Client: A tyrosine sits on one of the strands at this target's binding site. The target is a C2 domain-containing protein from Hologalegina.

Target sequence: MEARDKPKTLELTVLSAQDIHVNGEPVTTNVFVVVRAESATSHTTPLSTAVNGVHSWNEKFRVELSTYARSVSFEVKYQTASGVRDIGVARIAVSDFLGGSVPETSLQVLSYGLRDWNGLRCGVVNFSVRVVLEEETESGEHVVADGVVTGIPCWWNRGSDGGSV

Starting binder: SVTFTDPNFTINIFKDDDGEIQAQGILNSDDDDDQRRIVIFELPDGSLMVAFFDKDGNLIAPARIRIPQ

Predicted complex (target, then binder):
């Protein structure tokens, strides 16, 4: 039997990346991420400029995961005047976030090292992922009409403190 | 929403308009290993469990938080 009976939809958010460098030199501007799940379809973040060494996107995608896909890749690149240049890749086994004891609809936040062509560490990428139901996809499109999709409220709720570290 | 902030990371956890748990922010890893995993799920009483795992899959710093009802 194949690993899955049917394709799944992932809600995948590219949160941030840090320590992005090429040949030991930080890359601070025009960095973006291309997400693929072993498919011709890809999802691309906007360009970013680092703040205190960190690139942030918080860019959410609906990523189709076919029944045969075994990995999700994050290709980190940057744009220059002469074209797009590669930085590195993180390839995440689907088994790292699906199929364990944790419910697949749970939100998981993961950090992976990026490797360049030579296998050398060139940064860290941070993302979140969960499996979503198809009915949510339809509802979610209509619900986000008023720009509440990515905003952090000006006021942080701190009424209960069960888990601050 | 609840923000976890310490010298190693800052992450904001909240529920969106659909009631789905979302995260935003920056994860800094001081452990120089290639990966770190945080699992966030809702408990039956409506609170959230935030479980931190190291690269070997060991639970290292579980936390329970509540988003106001």

Consultant: That is target Y112, which meets binder Q35. Beside it, binder R36, I38 and I40 pair backbone to backbone with target S111, V109 and L107. Every structure and binding verdict here is computed, not measured.

Client: What do the binder substitutions F4L, Q24Y and N28L do?

Consultant: F4 has no stable contact, Q24 rests against target N58, and N28 grazes target Q18. The mutant ranks far worse and cannot be placed reliably. Tyrosine may be too bulky there, but any of the three could be responsible.

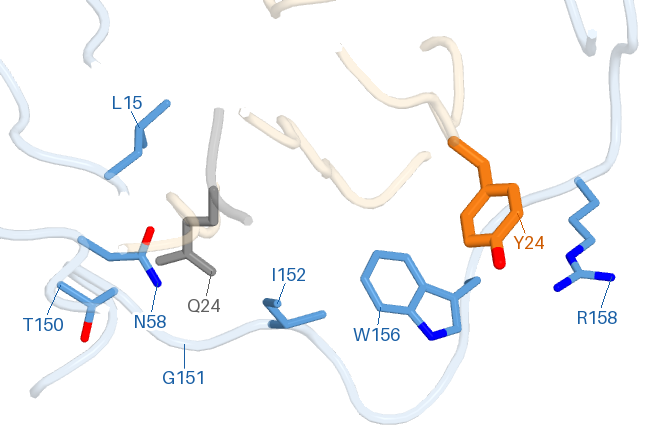
Q24Y overlaid on the earlier pose near target L15 and N58, with the old side chain gray, the new one orange and target residues blue. Only one of the repeated predictions is pictured each time, with dashes for its possible hydrogen bonds; the text counts only contacts that most of the models share.

Client: And S1N, I21Q and D34N?

Consultant: S1 is free, I21 brushes target L107 and R130, and D34 lightly meets target S111, Y112, G113 and R121. This is a large predicted loss, with no trustworthy pose. Such faint contacts don't explain it.

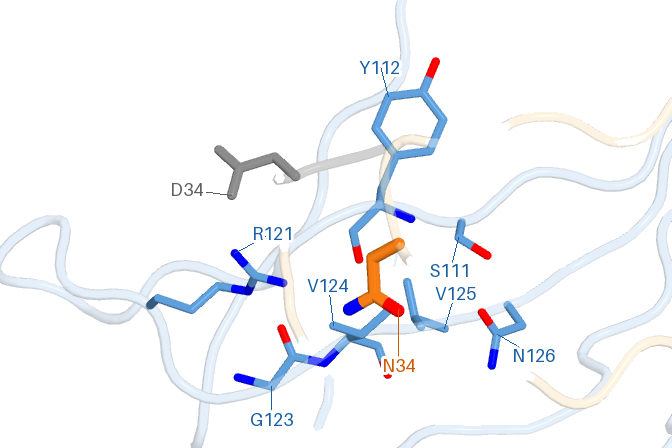
D34N overlaid on the earlier pose near target S111, Y112 and R121.

Client: How about T3F, L27K and N28S?

Consultant: T3 is away from the interface. L27 lies against target V109 and N126, with backbone hydrogen bonds to Q18 and N126, and N28 grazes that same Q18. Predicted affinity is about unchanged, so the start remains the working design. F3 stays free, K27 touches target V54 instead, and S28 hydrogen-bonds to target Q18, S111 and N126, perhaps making up for leucine's lost contacts.

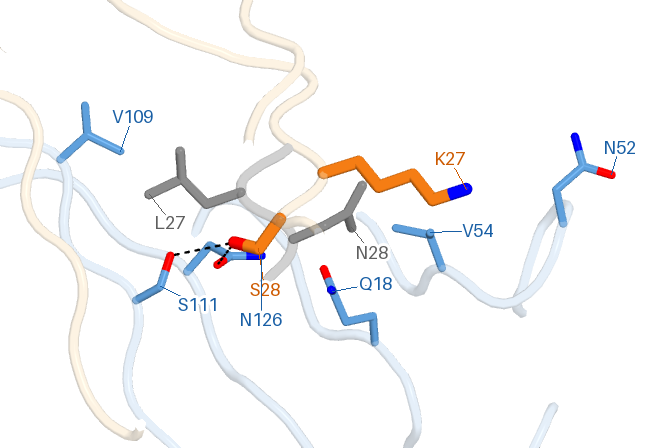
L27K and N28S with target Q18, V54, S111 and N126.

Client: What about I21R with I26V?

Consultant: I21 skims target L107 and R130, while I26 sits against target V54. The pair underperforms badly in silico and yields no dependable pose. Arginine might be repelled by target R130, though the two substitutions aren't separated here.

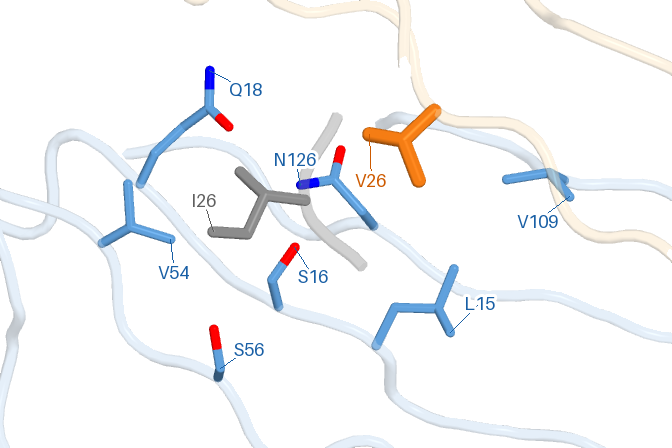
I26V overlaid on the earlier pose near target Q18 and V54.

Client: Suppose we take R36I, R37L and I38K.

Consultant: R36 and I38 pair with the target strand, and R37 hydrogen-bonds to target Q108 and lies over L110. Predicted affinity is much lower, and the binding mode is uncertain. Backbone bonds don't require particular side chains, but reshuffling charge and hydrophobicity along this strand may unsettle its pairing.

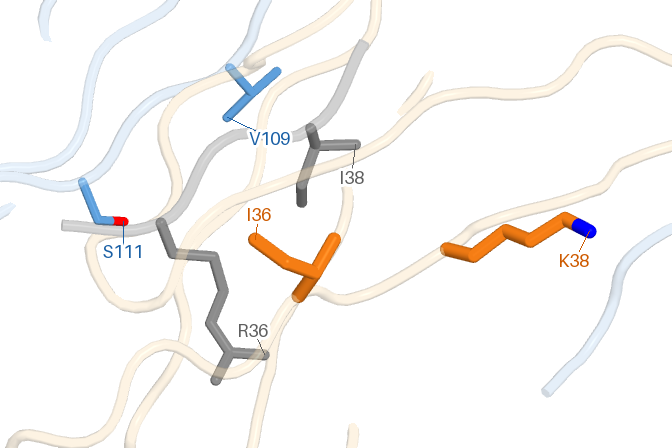
R36I and I38K overlaid on the earlier pose beside target V109 and S111.

Client: And D34E with F41T?

Consultant: D34 has only light contacts around target Y112, and F41 just reaches target S106. The result is a predicted gain, and this becomes the working design. T41 hydrogen-bonds to target S106, E34 has no stable partner, and the binder shifts, bringing its M49 against target I152. The new bond or the shift could account for it; neither substitution is isolated.

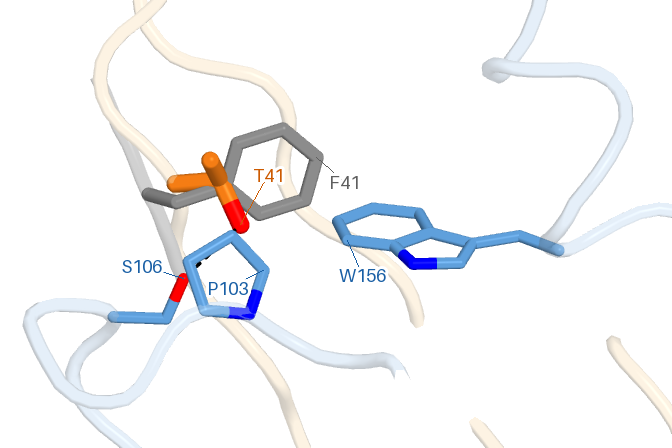
F41T near target P103, S106 and W156, with the old binder overlaid on the new pose.

Client: From there, I21F and T41R?

Consultant: I21 now has a backbone hydrogen bond to target R130, and T41 has its bond to target S106. This ranks far worse, with no credible pose. Size alone at 41 is a poor explanation, since phenylalanine fits there in the start; the added charge or the ring at 21 may be the trouble.

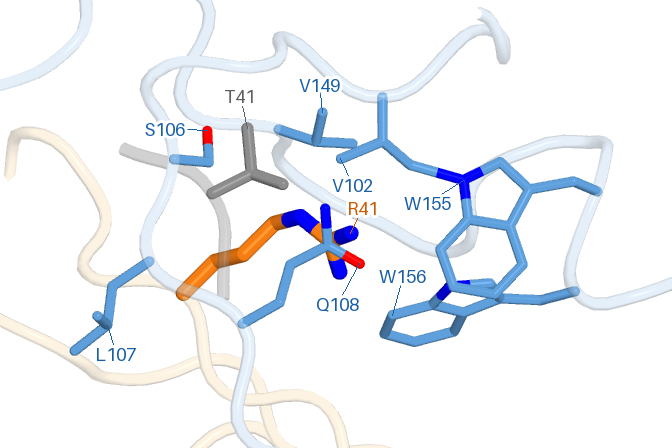
T41R near target V102, S106 and W155.

Client: What happens with D33N, R37F and P44N?

Consultant: D33 forms a salt bridge with target R115, R37 meets target Q108 and L110, and P44 is free. The mutant underperforms in silico. N33 only grazes target G113, F37 keeps L110 but loses the Q108 hydrogen bond, and N44 touches target D146. Giving up those polar links plausibly outweighs the new contact.

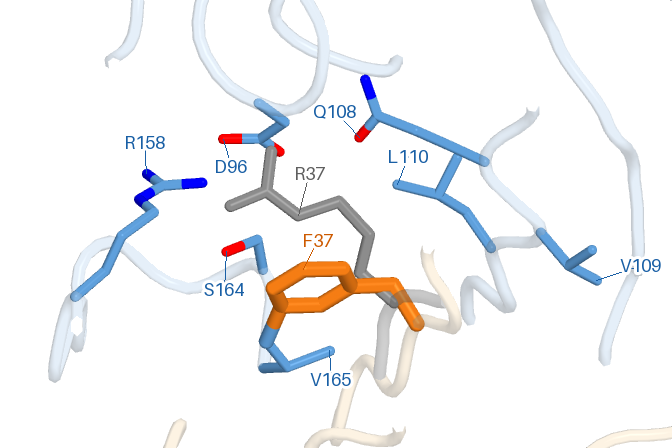
R37F with target D96, Q108 and L110.

Client: And D32N with V39W?

Consultant: D32 rests on target R121 in a salt bridge, and V39 nestles against target V102 and Q108. Predicted affinity is lower. N32 still touches R121, but a backbone hydrogen bond replaces the charge pair. W39 keeps valine's partners and hydrogen-bonds to Q108, while binder R37 loses its own bond there. Binder L27 gains target L110 but loses its bond to target Q18. The lost charge, crowding by tryptophan, or both may be the cost.

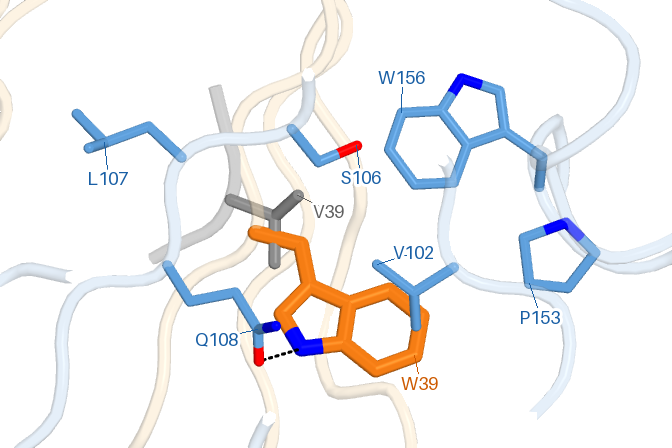
V39W with target V102, L107 and Q108.

Client: How do D32E, I40Q and R64W fare?

Consultant: D32 pairs with target R121, I40 both backbone-bonds to target L107 and leans on it, and R64 has no lasting contact. A large predicted loss follows, and the pose is unresolved. Glutamate keeps the charge, so one suspect is polar glutamine in a hydrophobic spot.

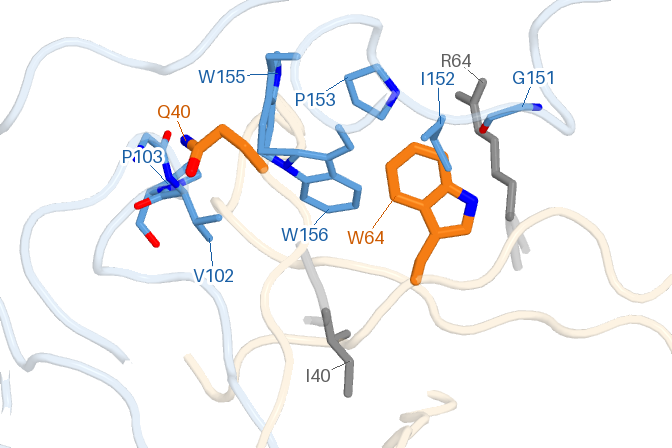
I40Q and R64W overlaid on the earlier pose near target V102, P153 and W155.

Client: What of E20Y, P62L and R64Q?

Consultant: E20 bridges to target R130 while sitting near the like-charged target E11; P62 and R64 are free. The mutant ranks far worse, without a reliable pose. It removes a salt bridge, but replacing proline could also disturb the binder's loop.

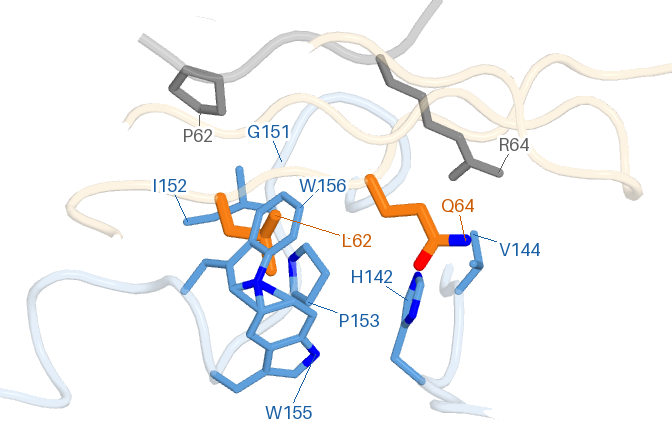
P62L and R64Q overlaid on the earlier pose near target P153, W155 and W156.

Client: And E20R with D32A?

Consultant: These acids pair with target R130 and R121, respectively. Predicted affinity is far lower, and no placement is convincing. Losing both charge pairs together is a plausible cause.

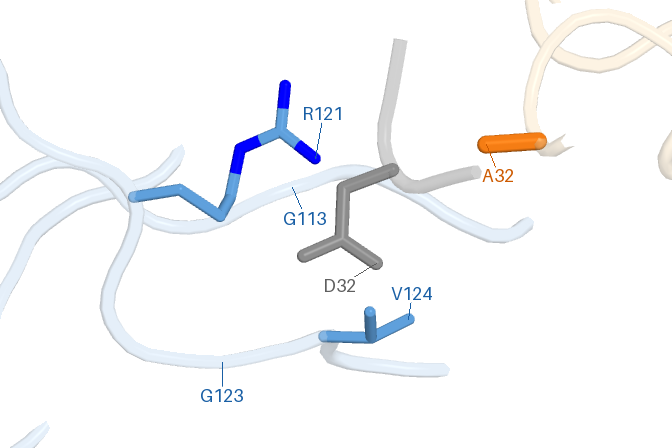
D32A overlaid on the earlier pose near target G113 and R121.

Client: What about L27I, Q35K and T41F?

Consultant: L27 touches target S111 and backbone-bonds to target Q18. Q35 lies on target Y112 and hydrogen-bonds to it, and T41 bonds to target S106. This outperforms the working design in silico and replaces it. I27 adds target V109 and backbone bonds to S111 and N126; its branched side chain suits a strand. K35 keeps Y112 and forms a salt bridge with target D96. The restored F41 covers target P103, S106 and V149, so threonine's hydrogen bond is evidently dispensable. Any of these may contribute.

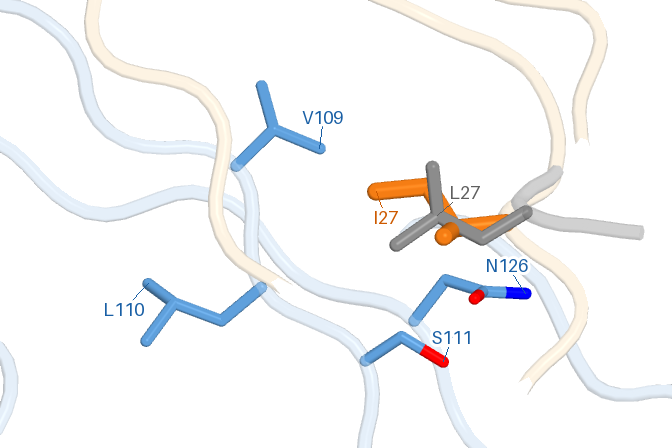
L27I with target V109, S111 and N126.

Client: And D17K, S29L and K35H?

Consultant: D17 is free, S29 hydrogen-bonds to target R121, and K35 meets target D96 and Y112. It ranks better, and all three carry forward. K17 remains free, L29 settles against target S111, Y112 and V124, and H35 keeps Y112 without the salt bridge. Binder D33 picks up a backbone bond to target R121, while binder I26 leaves target V54. Leucine covering that partly hydrophobic patch is an appealing reason, though it isn't tested alone.

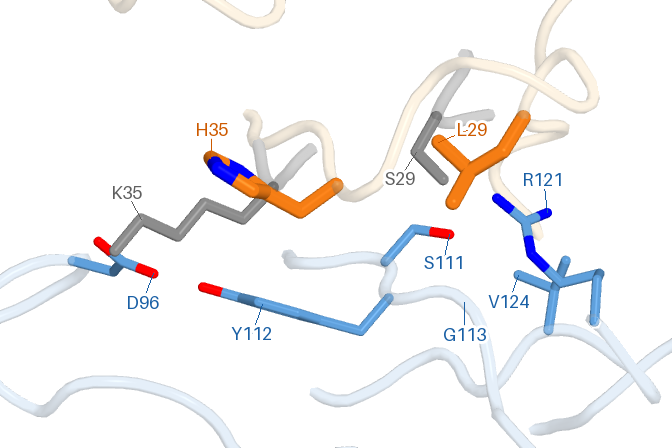
S29L and K35H with target D96, Y112, R121 and V124.

Client: How about E20R with Q22E?

Consultant: E20 bridges to target R130, and Q22 skims target E11, K60, L107 and R130. The ranking is about level, so the working design stays. R20 pairs with E11 but nears the positive K60 and R130; E22 does the reverse. Binder I40 also loses its side-chain contact with target L107. Attraction and repulsion may roughly cancel. E20R is therefore tolerable here, perhaps because E22 takes over R130.

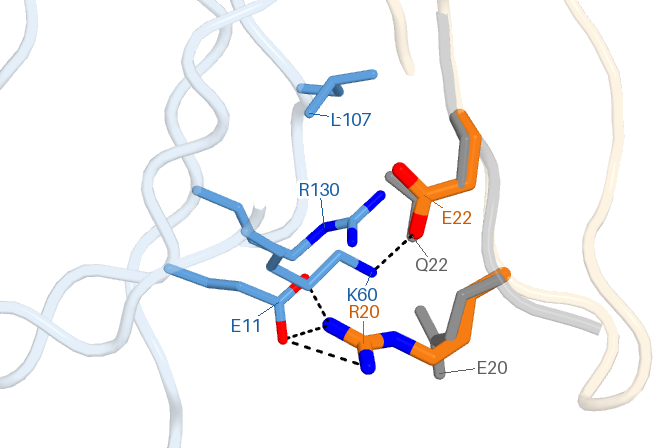
E20R and Q22E with target E11, K60 and R130.

Client: And Q22E with I26V?

Consultant: Q22 has those same faint contacts, and I26 rests on target Q18. It is a predicted tie, and neither is kept. E22 again bridges to target K60 and R130 while close to E11, probably a mixed bargain. V26 touches target Q18 and V54, and binder F53 loses target W155. Valine's tolerance here points toward I21R in the earlier loss, although the background differs.

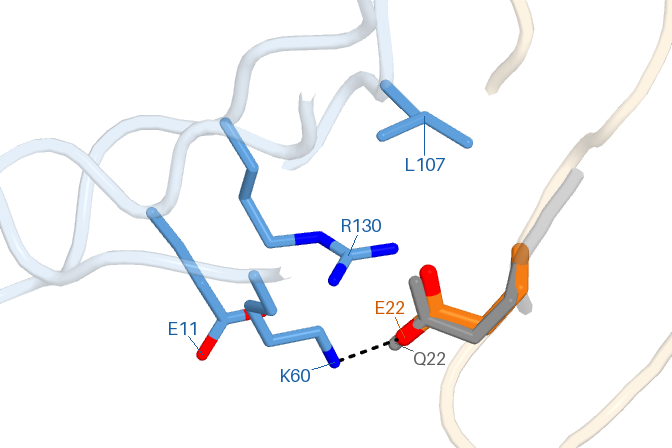
Q22E with target E11, K60 and R130.

Client: Which design is best overall?

Consultant: The one carrying D17K, L27I, S29L, D34E and Q35H. It ranks far better than the start, with a confidently predicted interface.

Final binder: SVTFTDPNFTINIFKDKDGEIQAQGIINLDDDDEHRRIVIFELPDGSLMVAFFDKDGNLIAPARIRIPQ

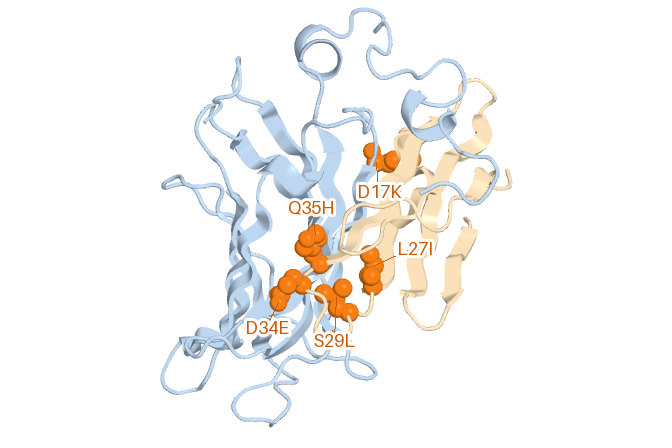
The final complex, with the target pale blue, the binder pale orange and side chains that differ from the start as orange spheres.

Client: So what does this target want?

Consultant: The predictions favor backbone pairing from binder R36, I38 and I40 to target S111, V109 and L107, with R37 hydrogen-bonding to target Q108 and a compact V39. They favor hydrophobic side chains at binder 27 and 29, against target V109, Y112 and V124, and histidine at 35 against that tyrosine. Binder F41, M49, F53, L59 and P62 provide nonpolar cover around target W155 and W156. Acids suit the target's arginines: binder E20 pairs with R130 and E34 with R115, while the acidic loop's backbone holds R121.

They disfavor stripping that loop's charge, replacing I21, or putting polar side chains at 38 and 40, and extra charges near target E11 and K60 bring no net predicted gain. Because substitutions come in groups, each single-position preference remains an inference.